A nanobody for a bacterial nuclear transport factor 2 family protein

The target is a nuclear transport factor 2 family protein from bacteria, with this sequence: MPENNNPNEIQILKALSAAWDQTLASNDAEAIDRFMADDWAIVSEHGAMTKEKFLAMVASGDLTHETFKGEIISVRQYGEVAVLSGRVKNNGHYKSQPFSSDEWTTDVFVKRNGTWLCVHSHITAVKPA

The starting nanobody, numbered sequentially rather than by an antibody scheme, is: EVQLVESGGGLVQPGGSLRLSCAASGFTLKVLLMSWVRQAPGKGLEWVSYITDDSDYINYADSVKGRFTISRDNSKNTLYLQMNSLRAEDTASYYCARLVIDPSLRFVWGQGTLVTVSS

Computed backbone of the complex, before any changes:
């Protein structure tokens, strides 16, 4: 196939984000890991959390998601770096306490060795109307 | 290796319908997502629709919402695109693709099937 017959990188990134959401709702730490760079971290109003801590909470069952549904708002590509902005609604439990969230998200992907991996995520709560 | 073969394209009048199929063979890989992408003559690629493996996430391009429906039949290892209320603007080569783990994440692409919408 000529290169112009493949979807552009933006469509690949959208597909990766949708698949990652599916794995987050599955609570399968090994599958979730495949989308994340080793140095991934997430920042929220509660501070920063490393990939290692995040996946440990998933693996132990301290963090679970029952639903995790994202919508991509934009994808901006800057060479081998891409910034995905979106909105995620999710439900889950943290240490057996239920939560429900509606969040603006930013995910930064870097292409390393031909593979897009998320290196950083940032979430901000969606302000109620 | 996984191979994807699209079929069901052809010539159809505006307002008509077609059903595209994408059969997979050699399939032993974990599939995370399946999609339809199209390319109109002289244009770039446009994502049409995708469905995740568990069917929790289905999305459509705005240009086809309400007219096209993506679905799959796991017993036949086949992805479908039902296209209704076809317009001249839907004329394109239609490709299917699957996001798989083998051994890392990658897309597997089909060869495409031509849809021509013309009076």
């Amino acid at each position: 196939m000529p290169e112009n017959n493949n979807p552009n990188e933006i469509q690949i990134l959208k597909a990766l984000s949708a698949a990652w959401d599916q794995t987050l709702a599955s609570n399968d730490a090994e599958a979730i890991d495949r989308f994340m760079a080793d140095d991934w971290a997430i920042v929220s109003e509660h501070g920063a959390m490393t990939k290692e801590k995040f996946l440990a909470m998933v693996a132990s069952g301290d963090l679970t998601h029952e639903t995790f549904k994202g919508e991509i708002i934009s994808v901006r590509q800057y060479g081998e770096v891409a910034v995905l902005s979106g909105r995620v609604k999710n439900n889950g439990h943290y240490k057996s306490q239920p939560f429900s969230s509606d969040e603006w998200t930013t995910d930064v992907f870097v292409k390393r060795n031909g593979t897009w991996l998320c290196v950083h995520s940032h979430i901000t709560a969606v302000k109620p109307a | 290796e996984v191979q994807l073969v699209e079929s069901g394209g052809g010539l159809v009048q505006p307002g008509g319908s077609l059903r595209l199929s994408c059969a997979a063979s050699g399939f032993t890989l974990k599939v995370l997502l399946m999609s339809w992408v199209r390319q109109a003559p002289g244009k770039g690629l446009e994502w049409v629709s995708y469905i995740t493996d568990d069917s929790d996430y289905i999305n459509y391009a705005d240009s086809v919402k309400g007219r096209f429906t993506i679905s799959r039949d796991n017993s036949k290892n086949t992805l479908y695109l039902q296209m209704n209320s076809l317009r001249a603007e839907d004329t394109a080569s239609y490709y299917c693709a699957r996001l798989v783990i083998d051994p890392s994440l990658r897309f597997v692409w089909g060869q495409g099937t031509l849809v021509t919408v013309s009076s």

Nothing here was measured: all structures and effects on binding are computed predictions.

Where does the D102G variant stand relative to the starting design? It is ahead in predicted binding. The starting nanobody has no reliable placement on the target, whereas the variant docks with the backbone of Gly102, in its CDR3 loop, hydrogen-bonded to the target's Arg34. Glycine's flexibility may help the loop settle, though there are no earlier contacts to compare. This variant becomes the template, the best design so far, on which the next trial builds.

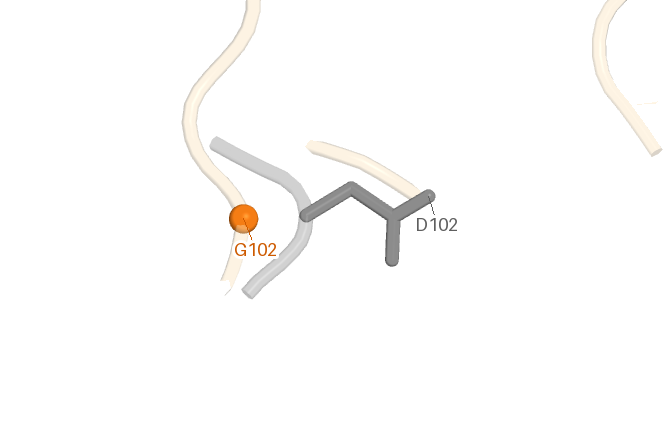
D102G, with the old binder laid onto the new pose and no target residue near enough to draw; close-ups show old side chains in gray, new ones in orange and target residues in blue. Only one of the repeated predictions is pictured each time, with dashes for its possible hydrogen bonds; the text goes by what most predictions agree on, which may be fewer bonds.

Would the nanobody bind better or worse after Y50F? Better, the model predicts. In CDR2, Tyr50 rests on the target's helical Ala15 and Ala18, and Phe50 keeps these contacts while adding Lys14. The nanobody's Tyr57 loses its contacts with target residues Phe68, Lys69 and Gly70. Alanines offer a hydroxyl no side-chain partner, so a plain aromatic ring probably suits this patch better. Y50F joins the template.

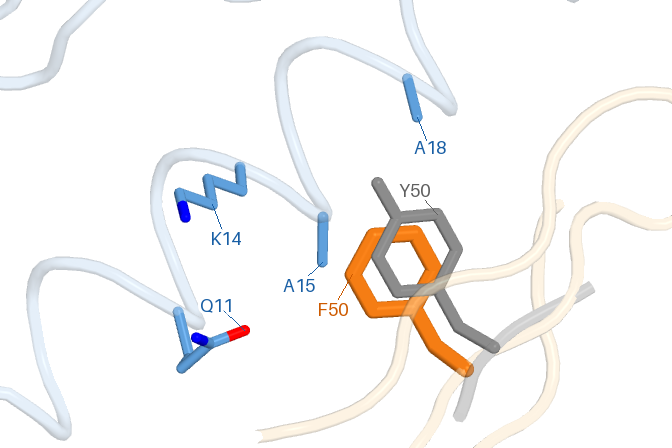
Y50F beside the target's Gln11, Lys14, Ala15 and Ala18.

Should we worry that L105H might wreck binding? Yes, binding is predicted to worsen greatly. Leu105 in CDR3 lies against the target's Arg34 and Phe35. His105 gives up Phe35, touches Leu16 and Thr115, and hydrogen-bonds to the backbone of Arg34. The whole pose shifts, breaking the salt bridge between the nanobody's Lys30 and the target's Asp28. A polar ring seems a poor replacement for leucine at this greasy spot, so Leu105 stays.

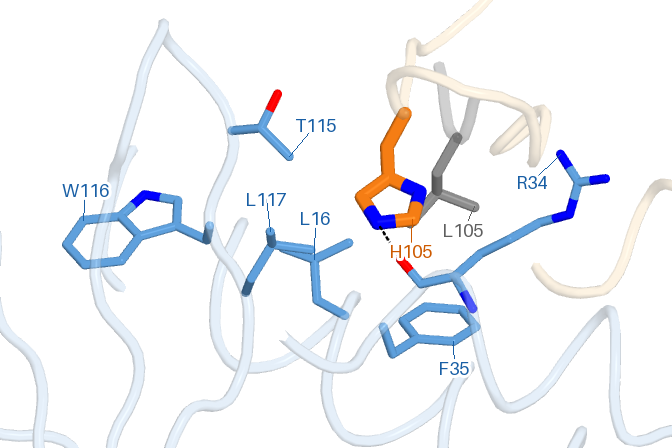
L105H with nearby target residues, including Leu16, Arg34, Phe35 and Thr115.

Does D53T give better affinity than the template has? Yes, the predicted affinity is better. Asp53 in CDR2 hydrogen-bonds to the target's Gln22 through its backbone alone. Thr53 keeps that bond and adds one from its side chain, and the backbone of neighbouring Ser55 also engages Gln22. A salt bridge from the nanobody's Asp56 to the target's Lys69 disappears. The gain could come from the new bonds or from having a less polar, uncharged side chain here. D53T is carried forward.

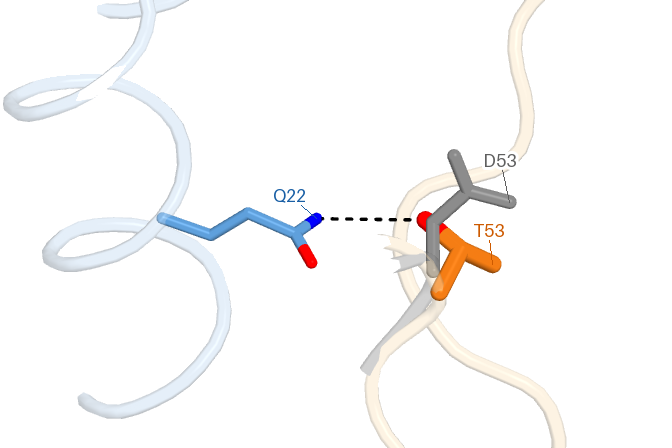
D53T next to the target's Gln22.

How does the I101V variant compare with the template? The two are level in predicted binding. Ile101 in CDR3 sits on the target's Ala31, while the shorter valine only brushes Ala31 and Arg34. Elsewhere, the nanobody's Asn59 gains a hydrogen bond to the target's Gln11. Either branched hydrophobic residue appears adequate, and the template keeps Ile101.

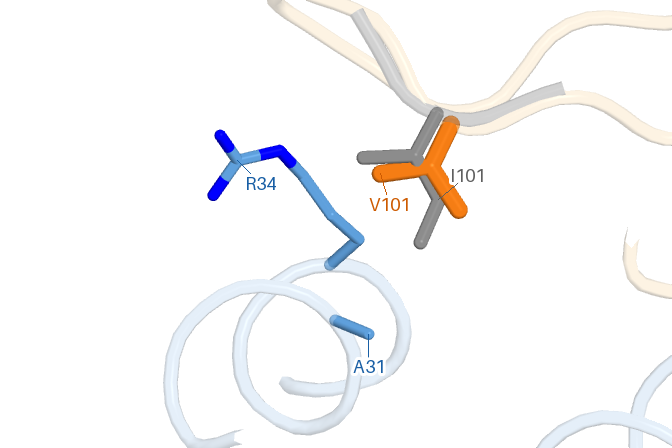
I101V near the target's Ala31 and Arg34.

Is binding stronger or weaker after F50V? Much weaker, by prediction. Phe50 spans the target's Lys14, Ala15 and Ala18, but valine reaches only Ala15. The nanobody's Leu32 also leaves the target's Ala19, and Ser55 loses its bond to Gln22. Being hydrophobic is apparently not enough, since covering this stretch of helix seems to take a broad ring. Phe50 remains.

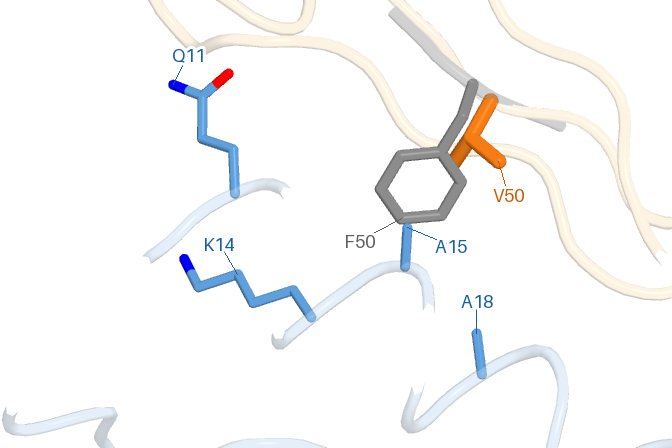
F50V against the target's Gln11, Lys14, Ala15 and Ala18.

Is there reason to fear that T53L+D54S+I101V+G102D will harm binding? No, the set seems to leave predicted binding alone. In CDR2, Leu53 lacks threonine's hydrogen bonds to the target's Gln22, while Ser54 bonds to Gln22 through its side chain where Asp54 uses its backbone. In CDR3, Val101 contacts the target's Ala31, Arg34 and Phe35, but Asp102 loses glycine's backbone bond to Arg34.

Gains and losses may cancel, and they cannot be assigned to individual substitutions. Aspartate at position 102 is at least tolerable in this company. The template is unchanged.

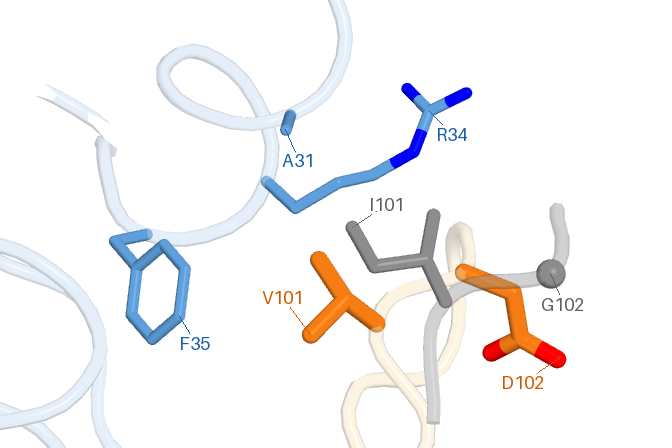
The I101V and G102D substitutions with the target's Ala31, Arg34 and Phe35.

Does T53F+D54N+S55G+P103E raise affinity above the template's? Yes, it is predicted to. Phe53 only grazes the target's Gln22 and Gly55 has no lasting contact, so the hydrogen bonds from those positions vanish. However, Asn54 bonds to Gln22 through its side chain, and the nanobody's Thr52 now packs against it. In CDR3, Pro103 scarcely meets the target's Arg34, whereas Glu103 hydrogen-bonds to it through the backbone, with no salt bridge seen.

The nanobody's Phe50 also moves from the target's Lys14 onto Gln11 and Ile12, which may give the ring a better seat. No single substitution can take the credit, and all four enter the template.

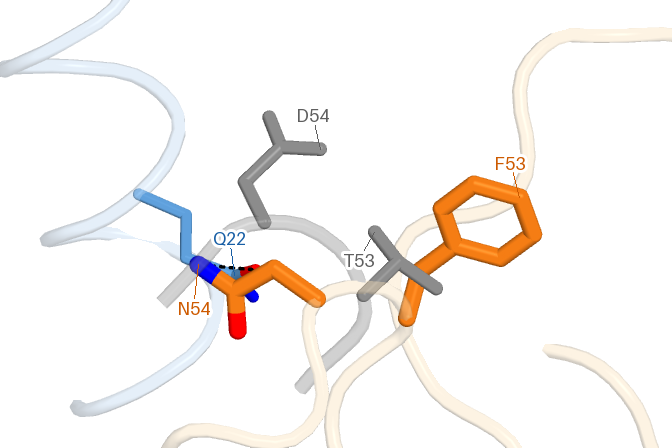
The D54N and T53F substitutions around the target's Gln22.

Where does the S104I variant fall relative to the template? It falls behind in predicted binding. Ser104 in CDR3 lightly touches the target's Arg34, and isoleucine finds no stable partner. Farther away, the nanobody's Phe50 slips from the target's Gln11 and Ile12 back to Lys14. The local contacts do not explain that shift, though a bulky branched residue might alter the loop's shape. Ser104 is retained.

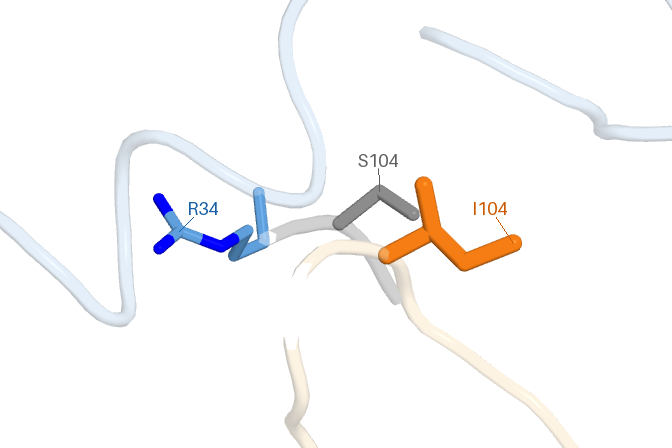
S104I near the target's Arg34.

Would F53S make the nanobody bind better or worse? Worse, according to the model. Phe53 hardly contacts the target's Gln22, while serine hydrogen-bonds to it through both backbone and side chain. Yet the nanobody's Thr52 loses its packing on Gln22, and Phe50 again retreats from the target's Gln11 and Ile12. Extra hydrogen bonds thus do not guarantee a gain, and bulk at position 53 may help indirectly by shaping CDR2. The template keeps Phe53.

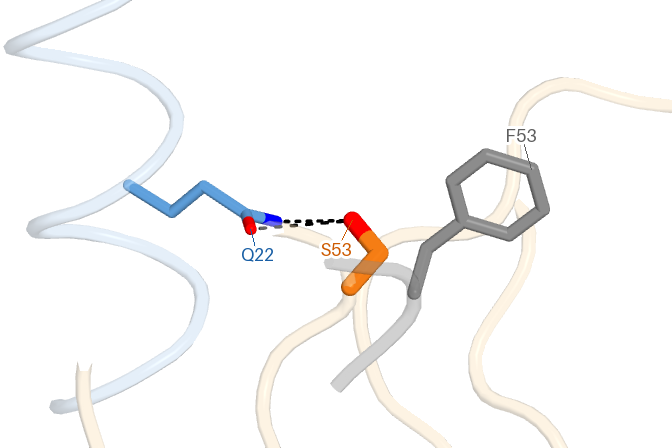
F53S beside the target's Gln22.

Should we be concerned that L33I might damage binding? Yes, binding is predicted to weaken. Leu33 in CDR1 rests on the target's Ala15, and isoleucine touches Ala19 as well. However, the nanobody's Asn54 loses its hydrogen bond to the target's Gln22, and Phe50 leaves Gln11 and Ile12. Branching closer to the backbone may nudge the neighbouring residues out of place. Leu33 stays.

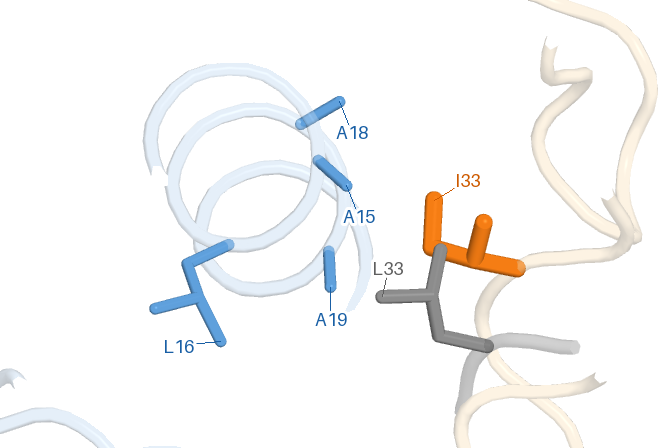
L33I facing the target's Ala15, Leu16, Ala18 and Ala19.

Does T52S improve on the template's affinity? No, the predicted affinity is far poorer. Thr52 in CDR2 nestles against the target's Ala18 and Gln22, whereas serine makes only glancing contact with Gln22. The nanobody's Asn54 also stops packing on Gln22, and Phe107 comes away from the target's Ile12. Both residues have a hydroxyl, so threonine's methyl group is probably what matters, filling a small space against the helix. Thr52 is kept.

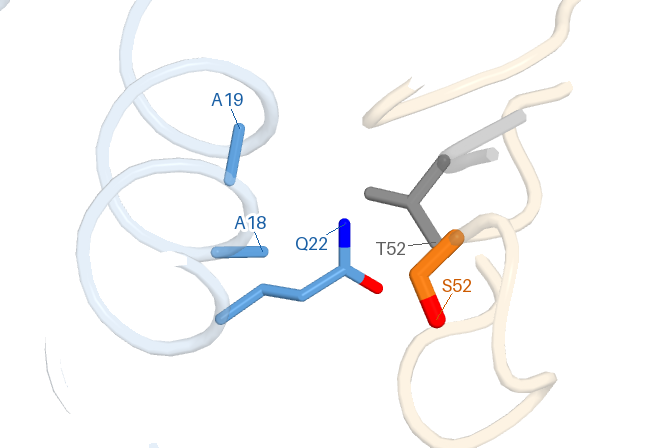
T52S with the target's Ala18, Ala19 and Gln22.

How does the F50Y variant rank against the template? It is behind in predicted binding. Phe50 covers the target's Gln11, Ile12 and Ala15, while tyrosine sits over Lys14, Ala15 and Ala18. The nanobody's Tyr57 trades packing on the target's Lys14 and Ala15 for a hydrogen bond to Asp21, and Asn59 loses its bond to the backbone of Gln11. As in the earlier comparison, the hydroxyl appears unwelcome, and Phe50 stays.

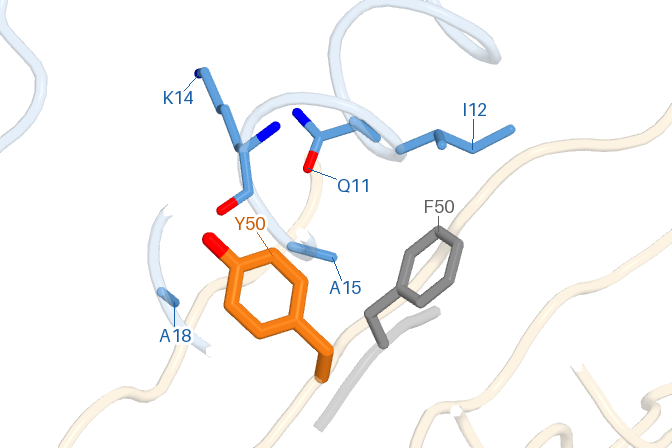
F50Y along the target's Gln11, Ile12, Lys14, Ala15 and Ala18.

Would the present template bind better or worse after F50V? Far worse, the model predicts. Valine keeps only the target's Ala15, losing Gln11 and Ile12. The nanobody's Thr52 also loses its packing on the target's Gln22, and Asn59 its bond to the backbone of Gln11. A large drop in two different templates strengthens the inference that this position needs the ring's reach. The substitution is dropped.

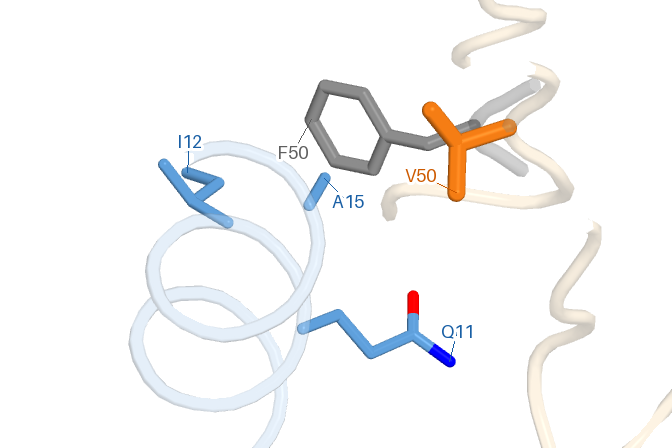
F50V near the target's Gln11, Ile12 and Ala15.

Should we worry about what L33I+N54F+Y57M+N59Y does to binding? Yes, binding is predicted to worsen sharply. Ile33 contacts the target's Ala19 in place of Ala15. In CDR2, Phe54 still packs on the target's Gln22 but can hydrogen-bond only through its backbone. Met57 keeps Ala18 and reaches Gly70, abandoning tyrosine's contacts with Lys14 and Ala15. Tyr59 retains a bond to Gln11, though not asparagine's bond to that residue's backbone.

Coverage of the helix seems to suffer. L33I is unfavorable alone, but the share owed to each substitution is unknown, and none is kept.

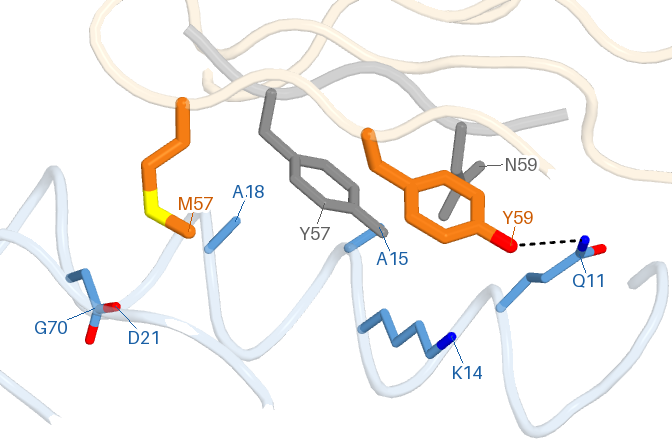
The Y57M and N59Y substitutions with the target's Gln11, Lys14, Ala15, Ala18, Asp21 and Gly70.

Does L99W give better affinity than the template? No, the predicted affinity is much poorer. Leu99 in CDR3 just grazes the target's Leu16, while tryptophan presses on Ile12, Ala15 and Leu16. In exchange, the nanobody's Phe50, Thr52 and Tyr57 lose their packing on the target's Ile12, Gln22 and Ala15, respectively. The large ring probably crowds out residues that already fit well. Leu99 remains.

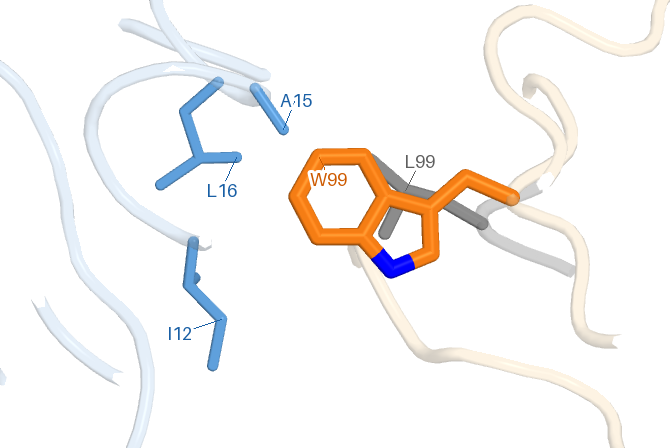
L99W against the target's Ile12, Ala15 and Leu16.

Where does the G102Q variant stand beside the template? It is about level in predicted binding. Gln102 makes the same backbone hydrogen bond to the target's Arg34 as glycine, although the nanobody's Thr52 loses its packing on the target's Gln22. A backbone bond needs no particular side chain, which may explain the tolerance. The template keeps Gly102.

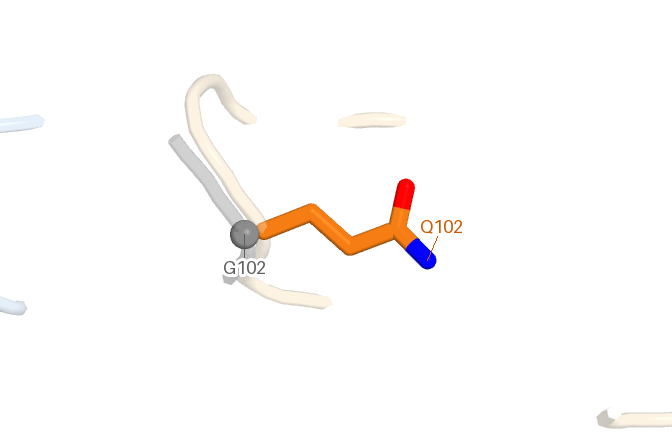
G102Q, with no target residue close enough to be drawn.

The best design overall carries Y50F+D53F+D54N+S55G+D102G+P103E relative to the start. It has a confidently modelled interface and is predicted to bind far better than the starting nanobody.

Its sequence is: EVQLVESGGGLVQPGGSLRLSCAASGFTLKVLLMSWVRQAPGKGLEWVSFITFNGDYINYADSVKGRFTISRDNSKNTLYLQMNSLRAEDTASYYCARLVIGESLRFVWGQGTLVTVSS

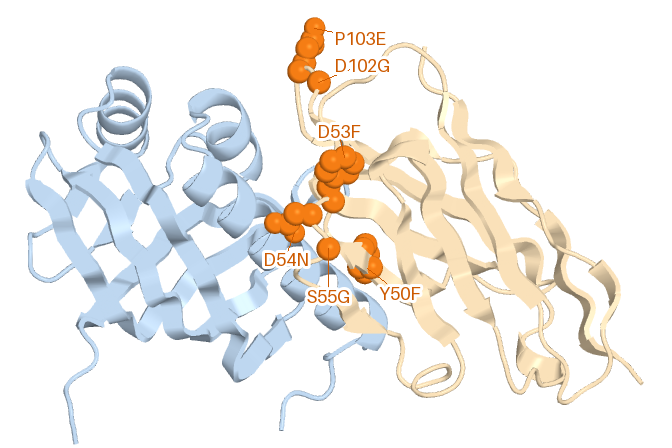
The final complex, with the target in pale blue, the nanobody in pale orange and side chains that differ from the start as orange spheres.

The predictions favor a binder that closely covers the target's helix from Asn8 to Thr23. On the nanobody, this calls for phenylalanine at position 50 over the target's Gln11, Ile12 and Ala15, threonine at 52 against Ala18 and Gln22, and leucine at 33 on Ala15. Trp47, Tyr57 and Phe107 add aromatic packing, while Asn54 and Asn59 hydrogen-bond to the target's Gln22 and Gln11, although none of these five is tested alone. Position 53 does better with phenylalanine than serine despite making little contact.

Around the target's Ala31, Arg34 and Phe35, the predictions favor leucine at nanobody position 105, isoleucine or valine at 101, and backbone hydrogen bonds to Arg34 from 102 and 103, with glycine or glutamine serving at 102. The nanobody's Leu32 also rests on the target's Phe35, and Lys30 pairs with Asp28.

The substitutions predicted to cost most are shrinking position 50 or 52, putting histidine at 105 and putting tryptophan at 99. Tyrosine at 50 and isoleucine at 33 or 104 are also best avoided. In these models, a new contact is seldom worth having if it disturbs the fit along the helix.